# Fitting a helical minibinder to angio-associated migratory cell protein

A site built from strands and loops sets a binder two chemical tasks. Its nonpolar side chains need covering, and any backbone polar groups buried along with them need partners to replace the water they lose. The site considered here belongs to angio-associated migratory cell protein from Mesangiospermae, and the sequence may represent just one domain.

Target sequence: MWKIGHGDWAKELPGHRDSVTCLAFSSDGKLLASGGFDGLIQVWDITLGSLKCTLEGPGGGIEWVRWHPRGYVVLAGSEDSTAWMWNGDKNVFLNMFSGHSSTVTCGDFTPDGKMVCTSSEDASLRIWNPRNGECVHVVRDHPYHTEGLTC

Starting binder, 77 residues: SSSNKMKLLERVLKKFNKQMKKLAAFITSEDLIEIIELLVEVAKKAEDKDEEELEEIFQEAVPKIEKIFKKVKKRKQ

The two are predicted to dock like this:
């Protein structure tokens, strides 16, 4: 049974990491990811009402968070110009998508879940293979076009 | 039914995310707890509900969401 707001639960939350920038439900609604200015992503179990794990890695604040359409895979973009991917159920790093030269402002899985798309303040859009982290396509010099894909 | 529950949760979450980006520097861990509690409440209420019932749940949640962010906005000022 979860008891959010009771002493035990409230005492377990980090007071030094209070700023949260984004939230996303998993596709089945059972997990919630919250991203923060501290570069951390907290994964919450909605059924239990408790913190399940904390995903680490990014060197800057989290801009957005997404879930894979069919699995407990978390995708997030960072001010540090990278996007990161984890198994959010098991707290396991999967891949990092590096190639943008500025904040990754938007991103998502394709609807079939087979590819990742990101856009950045560097005026590029990139398509990535999530299995190996490799960039497979770059679209450049489309400042307003890069924002229309996912966000 | 399950798809409709997810649509409701996405509507509620979209409302939170929009305000979160504007007010992030002023959101505390207590605010996050309140947000999580509301989302859990909505998810539980939405089980096995039809579309009309889900809309009622959403309309009930809206003022609770706005109350949380009204408090956050006052701290910004």
């Amino acid at each position: 049974m979860w008891k959010i707001g009771h002493g035990d639960w409230a005492k377990e939350l980090p007071g030094h990491r209070d700023s949260v920038t984004c939230l996303a439900f998993s596709s089945d609604g059972k997990l919630l990811a919250s991203g923060g200015f501290d570069g951390l992503i907290q994964v919450w179990d909605i059924t239990l009402g408790s913190l399940k794990c904390t995903l680490e890695g990014p060197g800057g604040g989290i801009e957005w968070v997404r879930w894979h359409p069919r699995g407990y895979v978390v995708l997030a973009g960072s001010e540090d110009s990278t996007a990161w991917m984890w198994n959010g159920d098991k707290n396991v790093f999967l891949n990092m998508f590096s190639g943008h030269s500025s904040t990754v402002t938007c991103g998502d899985f394709t609807p079939d879940g087979k590819m990742v798309c990101t856009s950045s303040e560097d005026a590029s859009l990139r398509i990535w293979n999530p299995r190996n982290g490799e960039c497979v396509h770059v679209v450049r010099d489309h400042p307003y076009h890069t924002e229309g894909l996912t966000c | 039914s399950s798809s409709n529950k997810m649509k409701l949760l996405e509507r509620v979450l979209k409302k939170f995310n929009k305000q979160m980006k504007k007010l992030a520097a002023f959101i505390t861990s207590e605010d996050l707890i309140e947000i999580i509690e509301l989302l859990v409440e909505v998810a539980k209420k939405a089980e096995d509900k039809d579309e009309e019932e889900l809309e009622e749940i959403f309309q009930e949640a809206v003022p609770k969401i706005e109350k949380i962010f009204k408090k956050v906005k006052k701290r910004k000022q």

All structures and binding effects described here are inferred by computation, and none has been observed in an experiment.

The binder meets the target with two helices and the loop between them. Its first helix lies along the target's Val20 to Gly29, while its second covers the target's Leu32, Trp44 and Ile46 and reaches toward the N-terminus. Each variant is made from, and compared with, the best design so far, called the template.

## 1. Methionine at position 32

With methionine in place of Leu32 in the binder's second helix, the prediction is essentially unchanged. Leucine rests against the target's Val20 and Trp44, whereas the more flexible methionine keeps only Val20. Losing the tryptophan contact carries no evident cost, and the template keeps leucine.

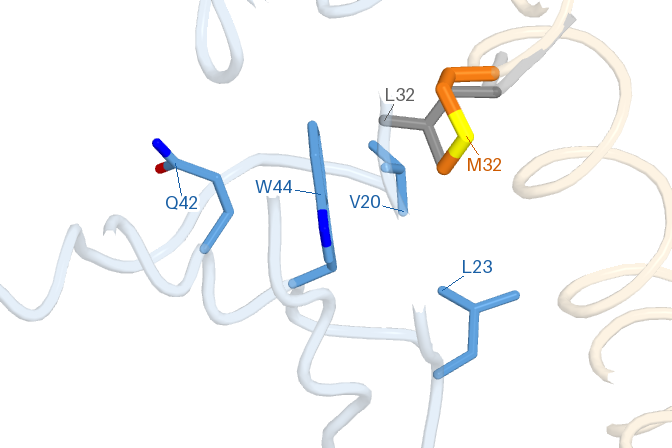
Methionine (orange) in place of the binder's Leu32 (gray), with the target's Val20, Leu23, Gln42 and Trp44 (blue). These views use one predicted model apiece and draw its polar contacts as dashes; some don't hold up in repeat predictions, and the text doesn't count them.

## 2. Serine at position 20

Serine in place of Met20, in the first helix, has a neutral predicted effect. The short serine only grazes the target's Val20 and Thr21, which methionine covers, and the binder's Ala24 leaves the target's Phe37. New contacts may compensate: the binder's Ile27 meets the target's Val20, and its Ile36 meets the target's Gly49. Methionine stays.

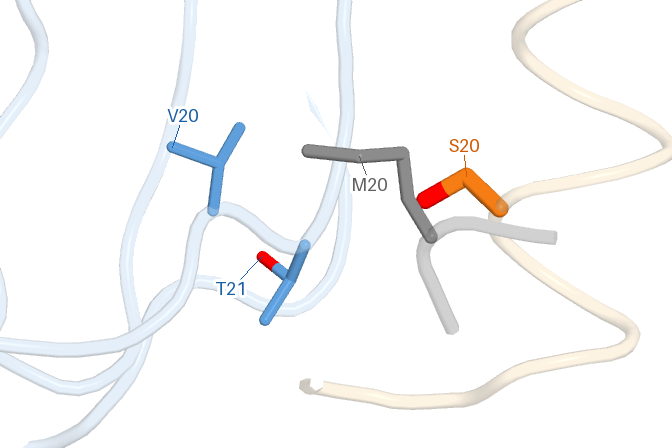
Serine in place of the binder's Met20, with the target's Val20 and Thr21.

## 3. Arginine at position 44

A variant with arginine in place of Lys44 scores level with the template in the prediction. This second-helix lysine has no lasting contact with the target, and arginine merely brushes the target's Leu48. Exchanging positive side chains at the margin apparently matters little, and the change is set aside.

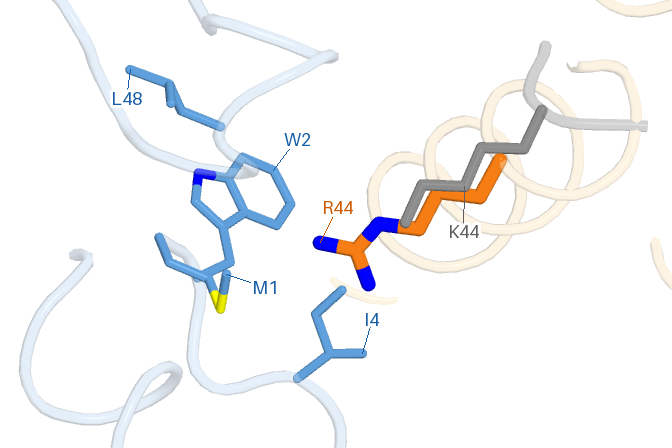
Arginine in place of the binder's Lys44, with the target's Met1, Trp2, Ile4 and Leu48.

## 4. Methionine at position 33

Methionine in place of Ile33, also in the second helix, makes no appreciable predicted difference. Isoleucine touches the target's Ile4, Trp9 and Ala10, while methionine lies against the target's Trp44 instead. The binder's Leu39 also loses the target's Leu32. One set of nonpolar contacts seems as serviceable as the other, and isoleucine remains.

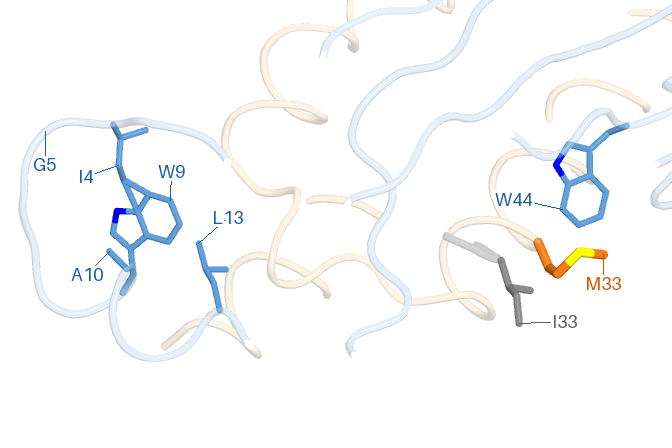
Methionine in place of the binder's Ile33, with the target's Ile4, Gly5, Trp9, Ala10, Leu13 and Trp44.

## 5. Methionine at position 13

The predicted effect of methionine in place of Leu13 is neutral. From the first helix, leucine covers the target's strand residues Leu23, Ala24 and Phe25. Methionine keeps Leu23 and Phe25 and trades Ala24 for the target's Leu32. The patch appears to accept either medium-sized aliphatic side chain, and the template is retained.

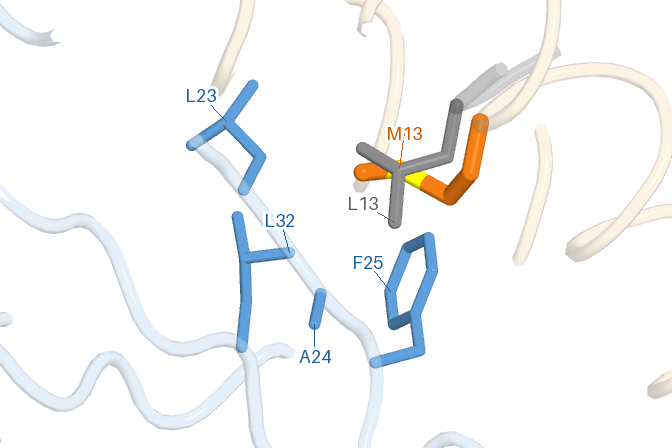
Methionine in place of the binder's Leu13, with the target's Leu23, Ala24, Phe25 and Leu32.

## 6. Leucine at position 33 and alanine at position 37

Leucine in place of Ile33, together with alanine in place of Glu37, draws even in the prediction. Leucine turns to the target's Trp44, as methionine does, and alanine gives up glutamate's contacts with the target's Trp2 and Ile4. The binder's Leu39 again loses the target's Leu32. The second helix thus seems to depend little on the target's N-terminal segment. Neither change is kept.

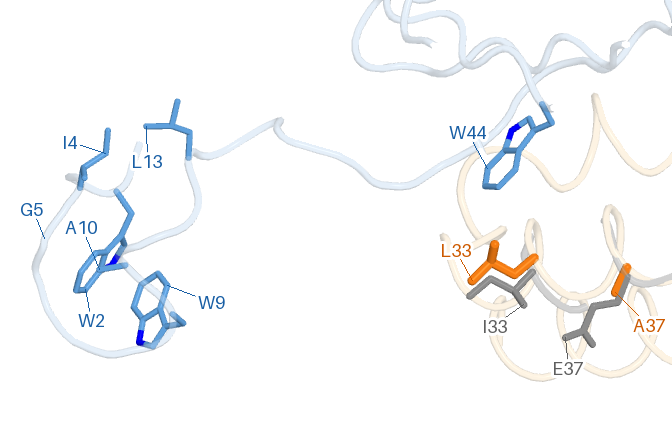
Leucine and alanine in place of the binder's Ile33 and Glu37, with the target's Trp2, Ile4, Gly5, Trp9, Ala10, Leu13 and Trp44.

## 7. Tyrosine at position 17

Tyrosine in place of Asn17 comes out behind in the prediction. Asparagine reaches from the first helix to hydrogen-bond with the backbone of the target's Leu23. The variant cannot be placed reliably on the target, so its contacts are unknown. Tyrosine's hydroxyl, at the end of a bulky ring, probably cannot stand in for the short amide. Asparagine stays.

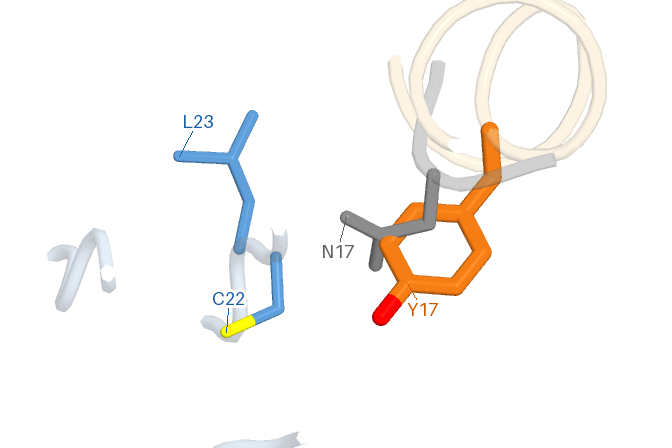
Tyrosine in place of the binder's Asn17, with the target's Cys22 and Leu23.

## 8. Tyrosine at position 9

With tyrosine in place of Leu9, in the first helix, the predicted result holds steady. The ring preserves leucine's contact with the target's Phe25 and extends to the target's Gly29, while the binder's Phe16 settles against the target's Leu23. There seems to be room for a larger side chain but no reward for it, so leucine remains.

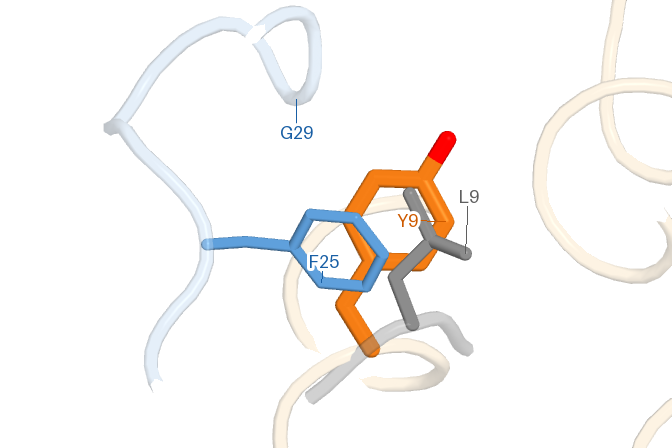
Tyrosine in place of the binder's Leu9, with the target's Phe25 and Gly29.

## 9. Phenylalanine at positions 13 and 27

A variant with phenylalanine in place of both Leu13 and Ile27 scores below the template in the prediction. Leucine sits on the target's Leu23, Ala24 and Phe25, and the loop isoleucine skims the target's Ser19 and Val20. With both rings present, no trustworthy binding arrangement emerges. Crowding is plausible, but the blame cannot be assigned to either position, and both changes are dropped.

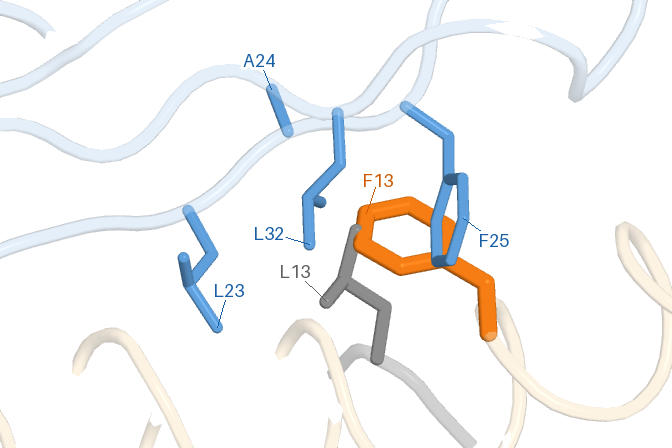
Phenylalanine in place of the binder's Leu13, with the target's Leu23, Ala24, Phe25 and Leu32.

## 10. Leucine at position 17

For leucine in place of Asn17, the predicted effect is negative. Leucine is close to asparagine in size but cannot make its side-chain hydrogen bond to the target's Leu23 backbone, and the binder's placement again becomes uncertain. Taken with tyrosine, this suggests that the position needs a well-placed polar group as well as a compact shape. The template keeps asparagine.

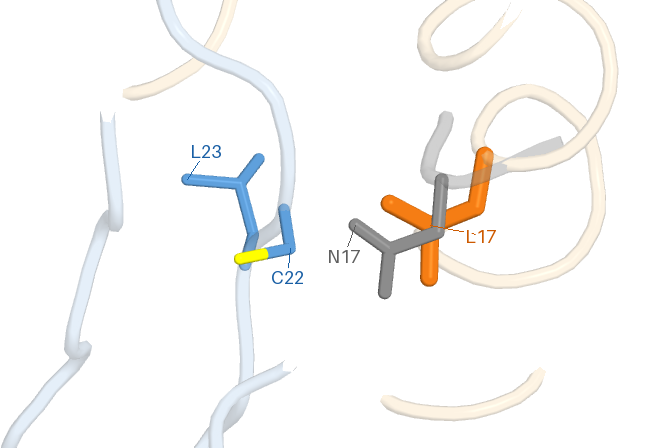
Leucine in place of the binder's Asn17, overlaid on the earlier design's pose, with the target's Cys22 and Leu23.

## 11. Phenylalanine at position 32

Phenylalanine in place of the binder's Leu32 comes out neither ahead nor behind in the prediction. The ring retains the target's Val20 and Trp44 and adds Gly15, His16 and Ser34, while the binder's Ile36 loses the target's Leu32. As methionine also suggests, this position tolerates varied nonpolar shapes, and broader contact alone brings no gain. Leucine stays.

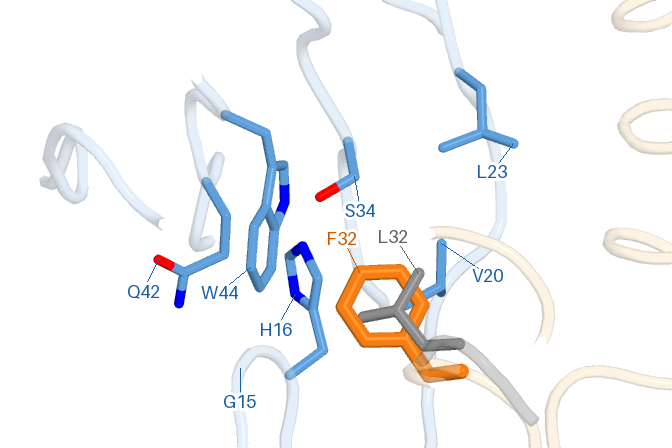
Phenylalanine in place of the binder's Leu32, with the target's Gly15, His16, Val20, Leu23, Ser34, Gln42 and Trp44.

## 12. Phenylalanine at position 6

Phenylalanine in place of Met6, early in the first helix, leaves the prediction about where it was. Methionine lies along the target's loop at Ser27, Asp28 and Gly29. The ring keeps the latter two, and the binder's Leu39 loses the target's Leu32. This largely polar loop probably offers an aromatic group little to bury, and the change is not adopted.

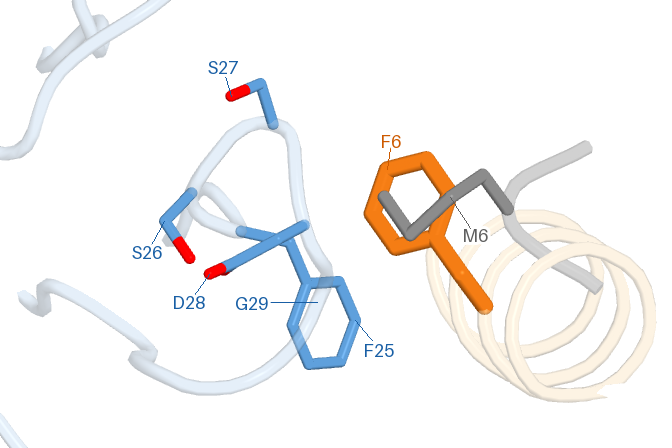
Phenylalanine in place of the binder's Met6, with the target's Phe25, Ser26, Ser27, Asp28 and Gly29.

## 13. Arginine at position 9

Arginine in place of Leu9 has a negative predicted effect. Leucine covers the target's Phe25, whereas the arginine variant yields no dependable model of the complex. Since tyrosine is tolerated here, bulk alone is an unlikely cause. The cost of bringing a charge into a nonpolar contact fits better, and leucine is retained.

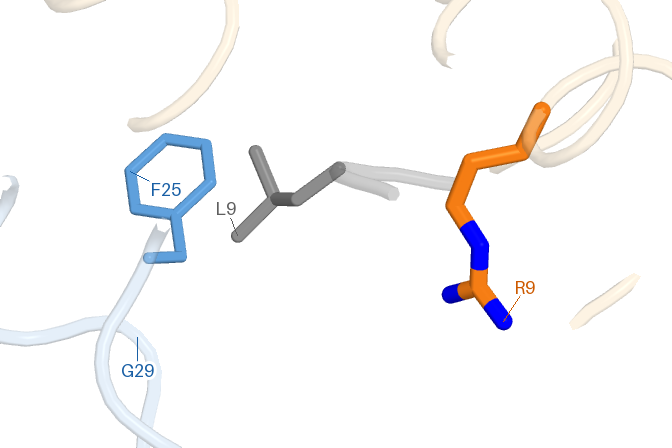
Arginine in place of the binder's Leu9, overlaid on the earlier design's pose, with the target's Phe25 and Gly29.

## 14. Tyrosine at position 43

Tyrosine in place of Ala43 comes out ahead in the prediction. From the second helix, alanine hardly reaches the target's Ile46, but tyrosine lies against both Ile46 and Thr47 in that loop. The binder's Leu32 also gains the target's Ser34. The ring probably covers surface that a methyl group leaves open, and this variant becomes the template.

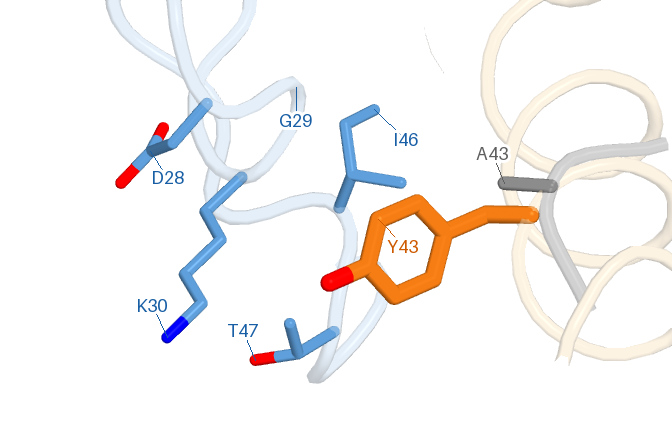
Tyrosine in place of the binder's Ala43, with the target's Asp28, Gly29, Lys30, Ile46 and Thr47.

## 15. Valine at position 27

With valine in place of Ile27, in the binder's loop, the predicted effect is positive. Isoleucine makes only glancing contact with the target's Asp18, Ser19 and Val20. Valine nestles against the target's Val20, and the two backbones form a hydrogen bond. Removing one carbon may let the loop approach closely enough to pair. Valine joins Tyr43 in the template.

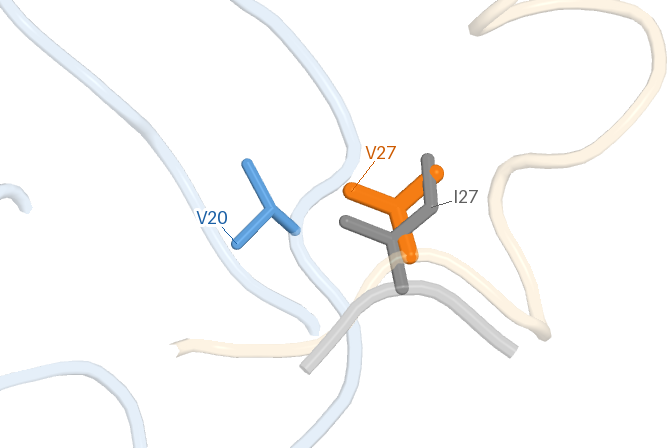
Valine in place of the binder's Ile27, with the target's Val20.

## 16. Glycine at position 25

Glycine in place of Ala25, in the same loop, scores far above the template in the prediction. Both residues hydrogen-bond through their backbone to the target's Ser19, so the difference lies with their neighbors. The binder's Phe26 and Val27 gain backbone bonds to that serine, while its Ala24 loses one. Glycine can adopt backbone angles unfavorable to alanine, which probably lets the loop curl around the serine. The change is carried forward.

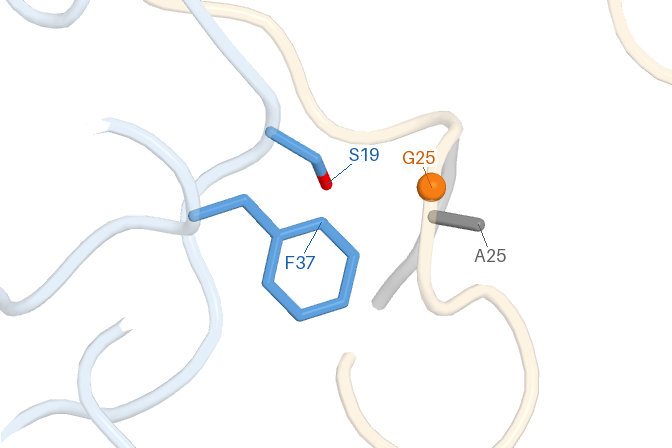
Glycine in place of the binder's Ala25, with the target's Ser19 and Phe37.

## 17. Tyrosine at position 13

The variant with tyrosine in place of Leu13 falls behind in the prediction. Tyrosine keeps the target's Leu23, Ala24 and Phe25, loses the target's Leu32, and hydrogen-bonds to the Leu23 backbone. Meanwhile the binder's Asn17 loses its own bond to that backbone, its Phe26 loses the bond to the target's Ser19, and its Met20 leaves the target's Cys22.

The binder's Ala24, Ile33 and Ile36 gain contacts, apparently without making up the loss. Because methionine is tolerated at position 13, the rigid ring may be displacing better interactions. Leucine stays.

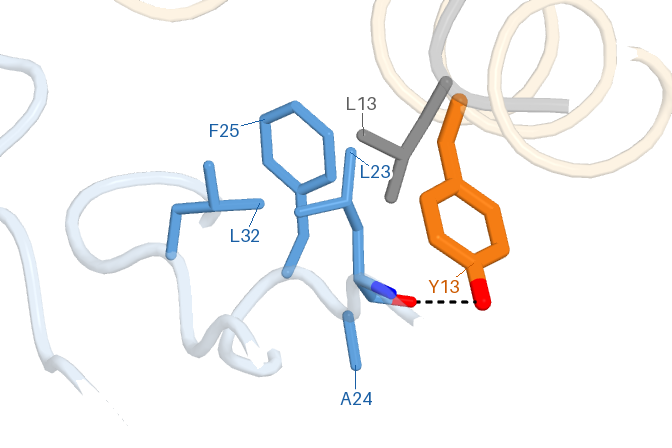
Tyrosine in place of the binder's Leu13, with the target's Leu23, Ala24, Phe25 and Leu32.

## 18. Leucine at positions 16 and 20

Leucine in place of both Phe16 and Met20, in the first helix, has a positive predicted effect. The binder's Leu16 sits against the target's Leu23, which phenylalanine only brushes. Its Leu20 covers the same target stretch as methionine, Val20 through Leu23, and its Leu13 loses the target's Leu32. The pair may fit this surface more snugly, though neither change can be credited separately. Both enter the template.

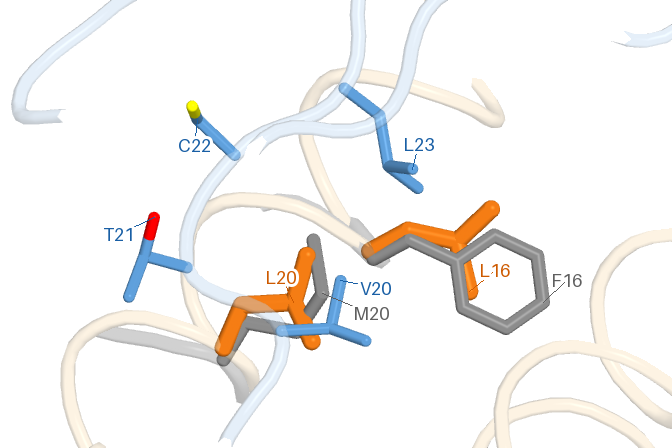
Leucines in place of the binder's Phe16 and Met20, with the target's Val20, Thr21, Cys22 and Leu23.

## The resulting design

The best design carries Leu16, Leu20, Gly25, Val27 and Tyr43. It scores far above the starting binder in the prediction, and its interface is modelled with confidence.

Final sequence: SSSNKMKLLERVLKKLNKQLKKLAGFVTSEDLIEIIELLVEVYKKAEDKDEEELEEIFQEAVPKIEKIFKKVKKRKQ

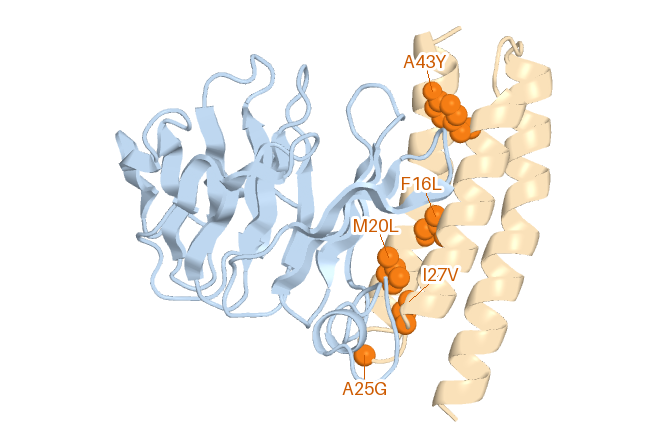
The whole final complex, with the target in pale blue, the binder in pale orange and side chains that differ from the start as orange spheres.

## What this target asks of a binder

Along the first helix, the predictions favor nonpolar side chains around one polar anchor. The binder's Leu9, Leu13, Leu16 and Leu20 cover the target from Val20 to Phe25, while its Asn17 bonds to the target's Leu23 backbone. They disfavor tyrosine or leucine at position 17, arginine at 9, tyrosine at 13, and paired phenylalanines at 13 and 27.

In the loop, the predictions favor small residues that let the backbone do the bonding. Glycine at 25 gives the largest predicted gain, with binder residues 25 to 27 all bonding to the target's Ser19, and valine at 27 pairs with the target's Val20.

On the second helix, the binder's Leu32, Ile36, Leu39 and Val40 supply nonpolar cover for the target's Val20, Phe25, Leu32, Trp44 and Ile46, and the predictions favor tyrosine at 43 against the target's Ile46 and Thr47. The changes tried at binder positions 6, 32, 33, 37 and 44 make little predicted difference. Overall, the predictions favor covering open surface while preserving the hydrogen bonds to the target's Ser19, Val20 and Leu23.